# Helical minibinder designs against a tetracycline repressor-like C-terminal domain

A tryptophan, flanked by leucines and a phenylalanine, marks the site on this target, a Tetracyclin repressor-like C-terminal domain-containing protein from the Terrabacteria group. All structures and binding outcomes below were computed, not measured.

Target: MLEFSTRLCVSLLTDAFDQFRPMLAALPLRDAFYYYLTGGVEWSQTLMGLIQFFGRAAYQGDPVLAEKVVRPVANAMRETMREILLAAQARGELRPDLDLEAAARAINAWMIALGDSQLLPYLNTYFQVSDETIPFDRTLSTAIDILVRGLAPDST

Starting binder, 93 residues: GEEELDAIIDKLAGSDSYNPQMYAVILRTTQRYLNEKVKNPAIRARALRALLKTAEEIDENLKKAGSVPPEEIKKANAQLFDDLFQYLGRIID

Folding the sequences together gives this model.
């Protein structure tokens, strides 16, 4: 039972990133961040029965699930963010002294937390990304503004 | 058969909208997994028929909705996938 669901879940998530990675990398940086997160949330909501398993595996720390489920998906996510930044660098949108590997990892971690706060409401109790006084879109837009301004070349 | 399933998948994959493309990836990945990993031909045939039925229902739902489906249609499609994957788990495991 779990073996089928586990293997299919990994295949579905990795194929999603393979399908959409070139489109995301081709977008202007602000749009790439926005659609990376909102597309991921939409995808996860479509597959919520399988995604609940992935989310639990990612935050519970089970060593077997970490290796079999979380690592392959997390690798695909990180590669997608790396390609977004590489393409933005090629377009001149990034400061020249940026540690691109570290930036991709830091940004990806932030985007995952933002998305997970919407997919798993109990995590938003901790992260407090949104509530009745501040909508998610406002926090997301602000996070993207911070990222884009921090990544921009000094002469802009 | 699989020709009908392939036709639906190709139609959805060719959409200029995110949701149909997403549904196509789910259907194509599931089809590939079934063909590669389910060795018993009778079980594989049952699984592929269930996948085709799901694809037909998603295609029908999207015909009613246009390129950006309303939330009710998206929830219905998500339920169709959940039902499919629960059924597949039962017959394969």

Binder helix 2 lay across that tryptophan, the target's W43, reaching from F20 and E42 at one end to F4 at the other. Helix 4 ran alongside, over the target's L8, L12, T46 and L47. Each design was made from the best so far, called the parent. Mutations always refer to binder residues.

## Y33L, A78P and L88F

The complex carrying Y33L, A78P and L88F was predicted to be far looser than the parent's. No reliable pose emerged. In the parent, Y33 had covered the target's F4, R7 and L8, while A78 met T46 and L88 met F4. Proline at 78 may have disrupted helix 4, though it was not tested alone.

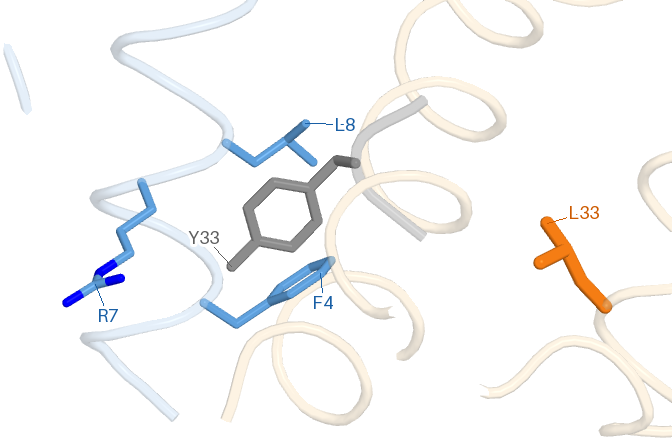
Y33L overlaid on the parent's pose near target F4, R7 and L8, with the old side chain gray, the new one orange and target residues blue. Here and below, any dashes link polar atoms that lie close in one sampled model; the description keeps to bonds found in a majority of the models.

## K37D, K39E, V68P and F85M

The changes were K37D, K39E, V68P and F85M, and the modelled hold became far looser. The binder could not be placed with confidence. Aspartate at 37 should have relieved repulsion from the target's R7, and loop positions 39 and 68 had lacked steady contacts. Methionine, however, replaced a rigid helix 4 ring seated against target L8, L12, L47 and L50, a plausible cost.

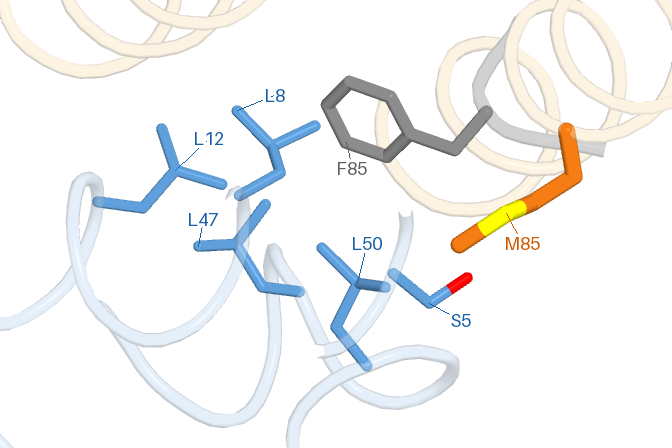
F85M overlaid on the parent's pose near target L8, L12, L47 and L50.

## L34M, I92V and D93E

The predicted effect of L34M, I92V and D93E on binding was positive. In helix 2, M34 packed against the target's F4, which leucine had only grazed. V92 kept its F4 contact, and the terminal E93 kept a hydrogen bond to the backbone of target M1. Closer packing around F4 may have helped. This design became the parent.

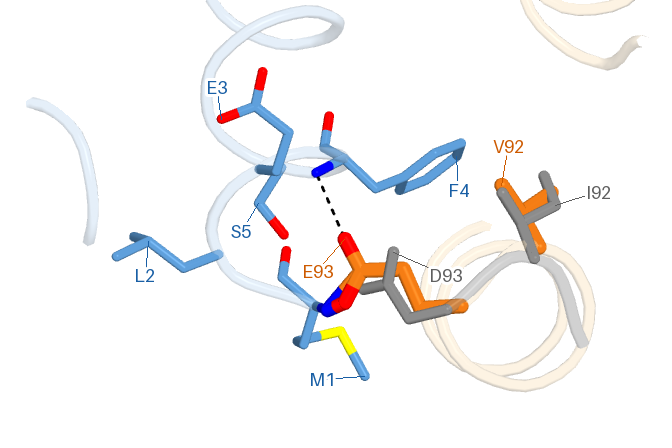
D93E and I92V beside target residues M1 to S5.

## I26L, K74H and F85Y

The I26L, K74H and F85Y variant engaged the target far less strongly than the parent in the prediction. At the centre of helix 2, L26 kept target L47 but lost L12 and W43. In helix 4, H74 gave up the salt bridge to target E42, and Y85 brought a polar hydroxyl among the leucines. Any of these could have contributed.

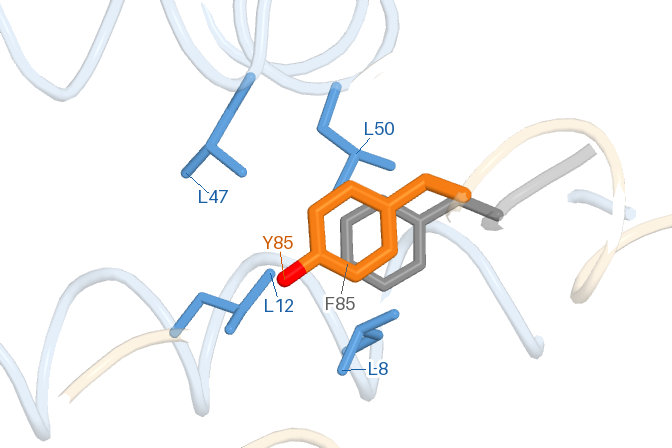
F85Y among target L8, L12, L47 and L50.

## R32K

R32K was examined alone, and it diminished predicted binding. Arginine in helix 2 had formed a salt bridge with the target's D15, whereas lysine found no steady partner. The charge was unchanged, so arginine's reach and broad hydrogen-bonding head probably mattered.

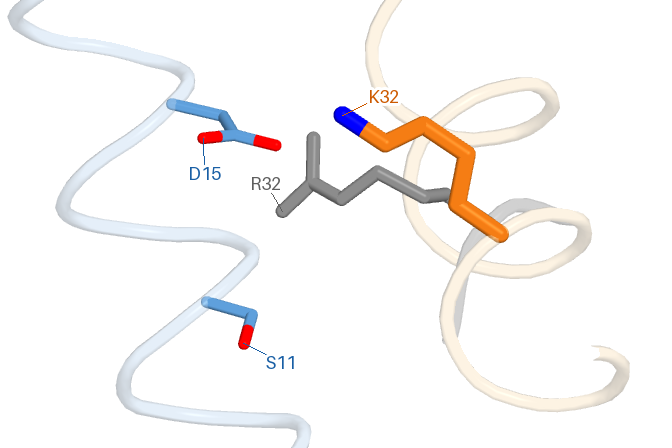
R32K near target S11 and D15.

## Y18S, F81Y and E93R

In terms of computed binding, Y18S, F81Y and E93R were a large step backward. No dependable pose remained. Serine removed the helix 2 ring that had lain on target F20, G39 and E42 and hydrogen-bonded to the G39 backbone. F81Y added a hydroxyl near target T46 and L47, and E93R reversed the charge beside M1.

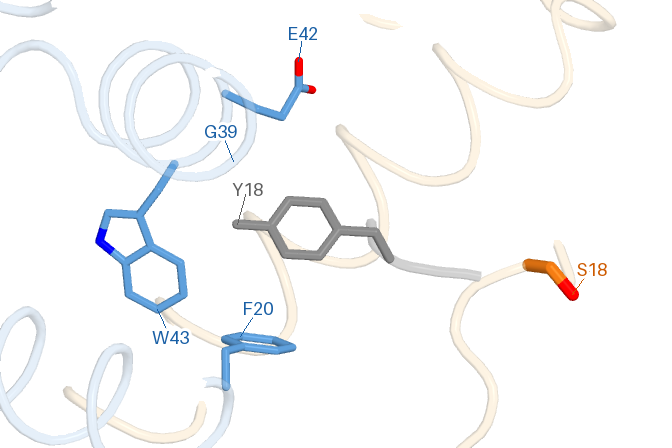
Y18S overlaid on the parent's pose near target F20, G39, E42 and W43.

## Y23W

The complex bearing Y23W was predicted to be looser than the parent's. Tryptophan still rested on the target's T46, but binder N19 and M22 lost contacts with E42, and Y18 stopped packing on G39. The larger ring may have nudged this end of helix 2 out of place.

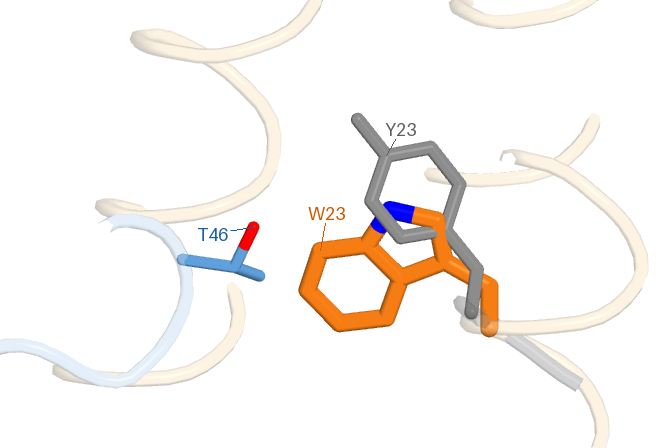
Y23W against target T46.

## V25M, R32L and F81N

With V25M, R32L and F81N, the expected hold was far looser. The pose became uncertain. Compact V25 had fitted among target D15, Q19, F20 and W43, where methionine may have been too long. Leucine at 32 could not pair with D15, and asparagine at 81 removed aromatic cover from T46 and L47.

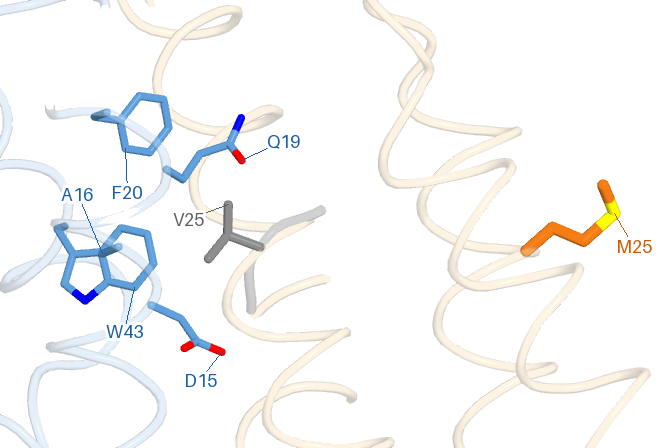
V25M overlaid on the parent's pose near target D15, Q19, F20 and W43.

## Q21E, I26A and E93D

The computed effect of Q21E, I26A and E93D was strongly negative. E21 and D93 kept their contacts with target F20 and M1, respectively. A26 still touched W43 but no longer reached L12 or L47. As with leucine here, poorer filling of the hydrophobic centre was a likely cause, although neither substitution was isolated.

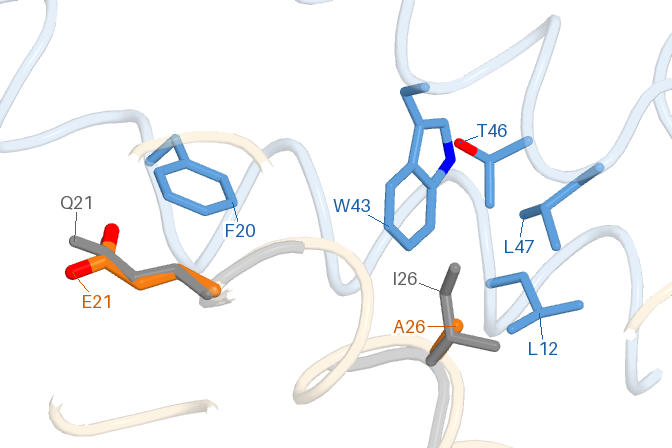
I26A and Q21E near target L12, F20, W43 and L47.

## V92I

The V92I variant was predicted to engage the target about as strongly as the parent. Both branched side chains, at the end of helix 4, packed against target F4, so the extra carbon apparently added little. The parent kept valine.

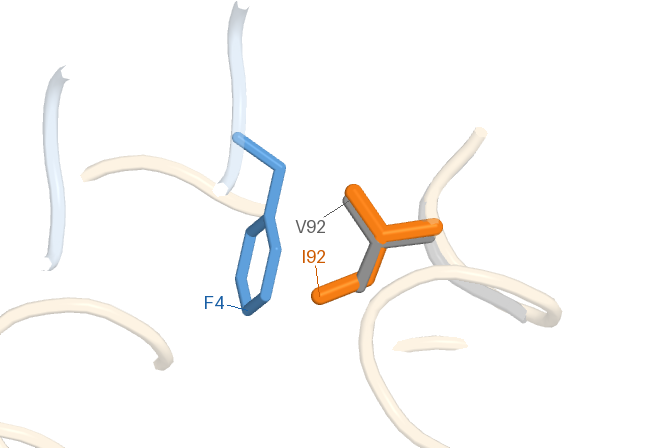
V92I beside target F4.

## Y33E

Y33E, examined alone, enhanced predicted binding. Tyrosine had leaned on target F4, R7 and L8. Glutamate kept F4 and L8 and added a hydrogen bond to S11. Binder K37 now packed against F4 and R7, while M34 and L88 lost their packing on F4. Further away, Y18 gained a hydrogen bond to target W43.

An acid probably suited this edge because it could accept the serine's hydrogen bond and offset the positive charge of K37 and target R7. This design became the parent, with its E93 now lying against target L2, F4 and S5.

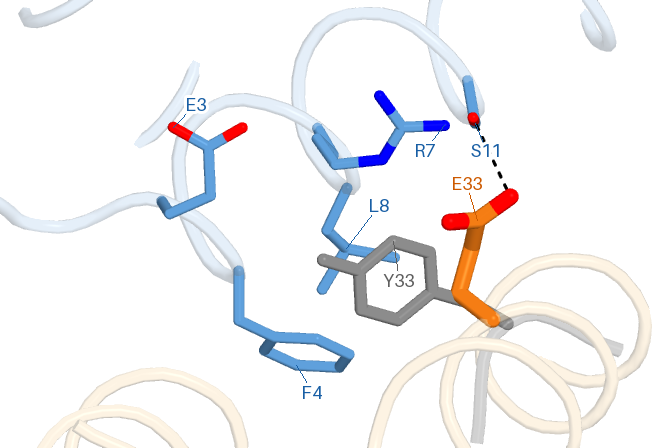
Y33E near target F4, R7, L8 and S11.

## N19Y, M22Q, K37L and A78Y

For predicted binding, N19Y, M22Q, K37L and A78Y were a large step backward. Both tyrosines hydrogen-bonded to the target's E42, L37 kept F4 and R7, and binder E33 and E36 gained salt bridges to R7. Q22, however, retained only W43, losing methionine's packing on E42 and T46. The new polar contacts may have been poor compensation for that loss.

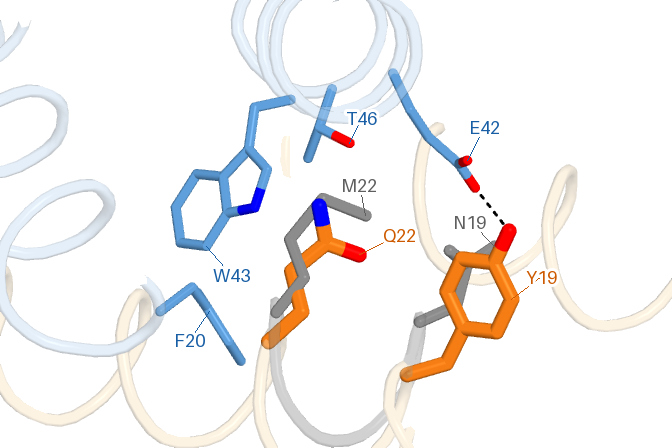
M22Q and N19Y near target F20, E42, W43 and T46.

## V92I with E33 in place

The complex bearing V92I was again predicted to be about as tight as its parent's. Either side chain reached the target's F4, and the mutation was not carried forward.

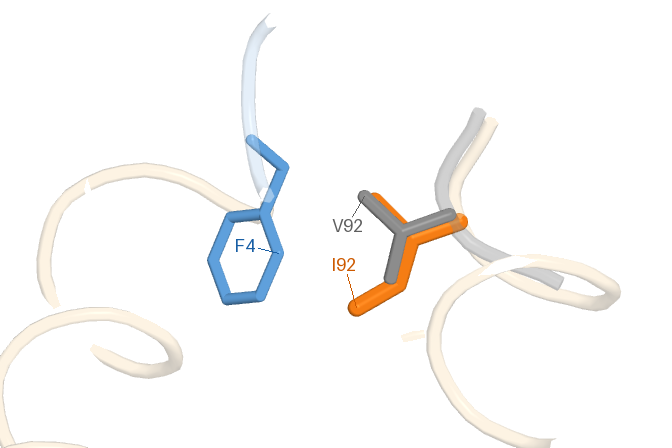
V92I next to target F4.

## Q21Y, M22Q, T29N and E93Q

The changes were Q21Y, M22Q, T29N and E93Q, and the computed hold was far looser. Y21 traded packing on target F20 for a hydrogen bond to Q19. Q22 hydrogen-bonded to T46 and the W43 backbone but left E42. N29 kept its bond to D15 while losing packing on S11 and D15, and Q93 lost the bonds to F4 and S5. Again, new hydrogen bonds did not appear to make up for a poorer fit.

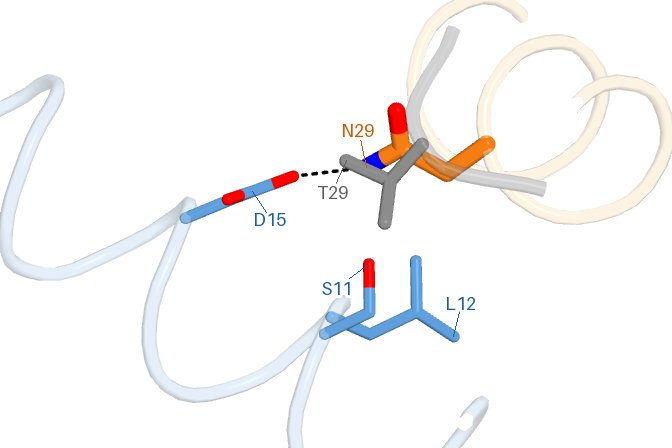
T29N near target S11, L12 and D15.

## E33Y, S67K, V92I and E93D

The predicted effect of E33Y, S67K, V92I and E93D was strongly negative. No trustworthy pose was found. Restoring tyrosine removed the glutamate that had bonded to target S11, but earlier parents had tolerated Y33. Loop residue S67 had no steady contact, and the changes near target F4 were conservative, so the contacts did not explain the size of the drop.

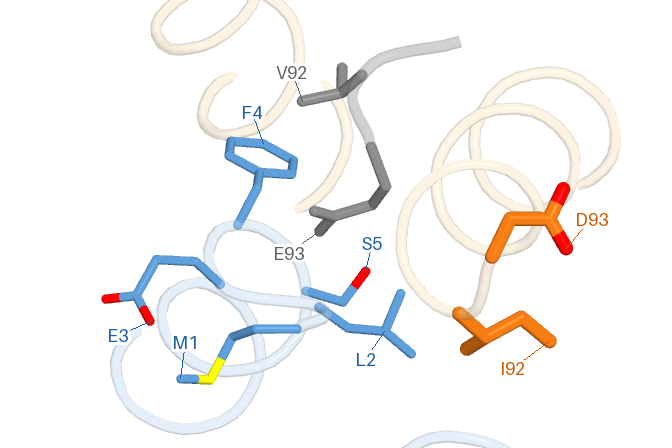
E93D and V92I overlaid on the parent's pose beside target M1 to S5.

## M22W, T30F, E33F and E93Y

The M22W, T30F, E33F and E93Y variant was modelled as engaging far less strongly than the parent. It had no well-defined pose. Large rings may have crowded position 22, against target W43, and position 30, which had only brushed L8 and L12. Both acids that had hydrogen-bonded to the target's first helix were also gone.

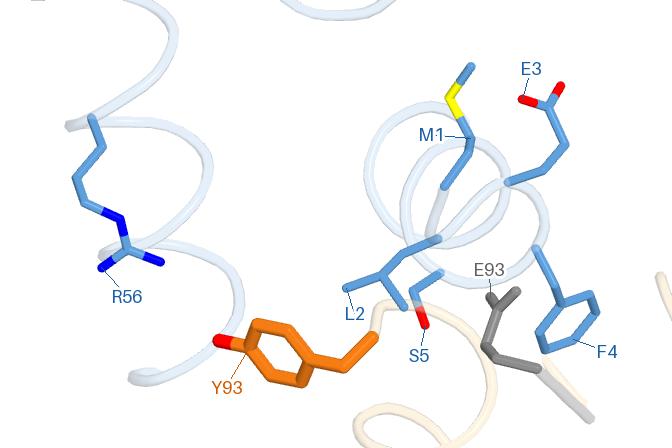
E93Y overlaid on the parent's pose near target M1 to S5 and R56.

## M34L, G89E, V92I and E93D

Examined together, M34L, G89E, V92I and E93D enhanced predicted binding. L34 packed against target F4, which M34 had scarcely reached in this parent, and I92 kept its F4 contact. D93 retained hydrogen bonds to S5 and the F4 and S5 backbone, despite lying near the like-charged E3. E89 only grazed S5, though replacing glycine may have steadied helix 4. No single mutation could be credited, and all were kept.

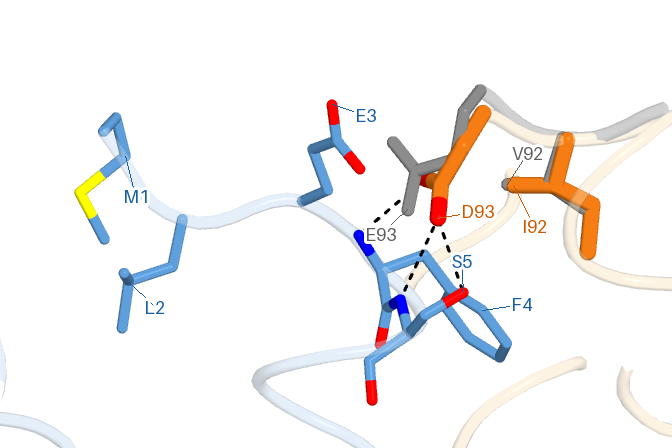
E93D and V92I beside target M1 to S5.

## The resulting binder

That last design was the best overall, with a confidently modelled interface and far better predicted binding than the start. Positions 34, 92 and 93 had reverted, leaving Y33E and G89E as the only net mutations.

Final binder: GEEELDAIIDKLAGSDSYNPQMYAVILRTTQRELNEKVKNPAIRARALRALLKTAEEIDENLKKAGSVPPEEIKKANAQLFDDLFQYLERIID

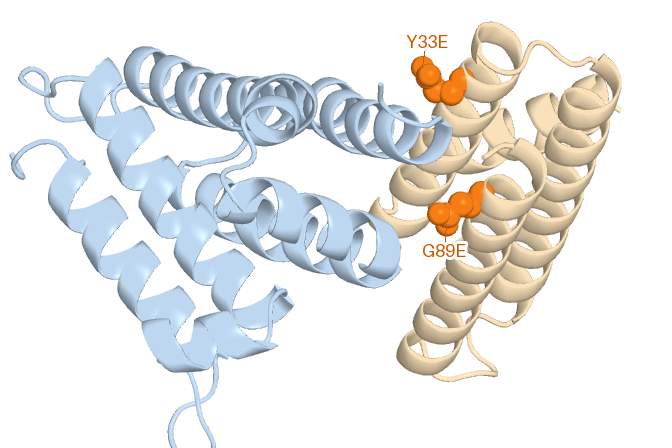
The final complex, with the target pale blue, the binder pale orange and side chains that differ from the start as orange spheres.

## What this target wants

The predictions favored a close-fitting hydrophobic centre. Binder M22, V25 and I26 surrounded the target's W43, while F81 and F85 covered its leucine-rich surface and Y18 lay on F20. Designs that shrank, enlarged or added polarity to these side chains fared badly, though always with other mutations present. Around target F4, aliphatic residues served at 34 and 92, with valine and isoleucine interchangeable at 92.

At the edges, the predictions favored specific polar partners. Single mutations supported glutamate over tyrosine at 33, facing target S11, and arginine over lysine at 32, facing D15. The best design also kept T29 on D15, N19 and K74 on E42, and an acid at 93 beside F4 and S5. The predictions argued against tryptophan at 23 and, less directly, against proline within helix 4 or trading central packing for extra hydrogen bonds.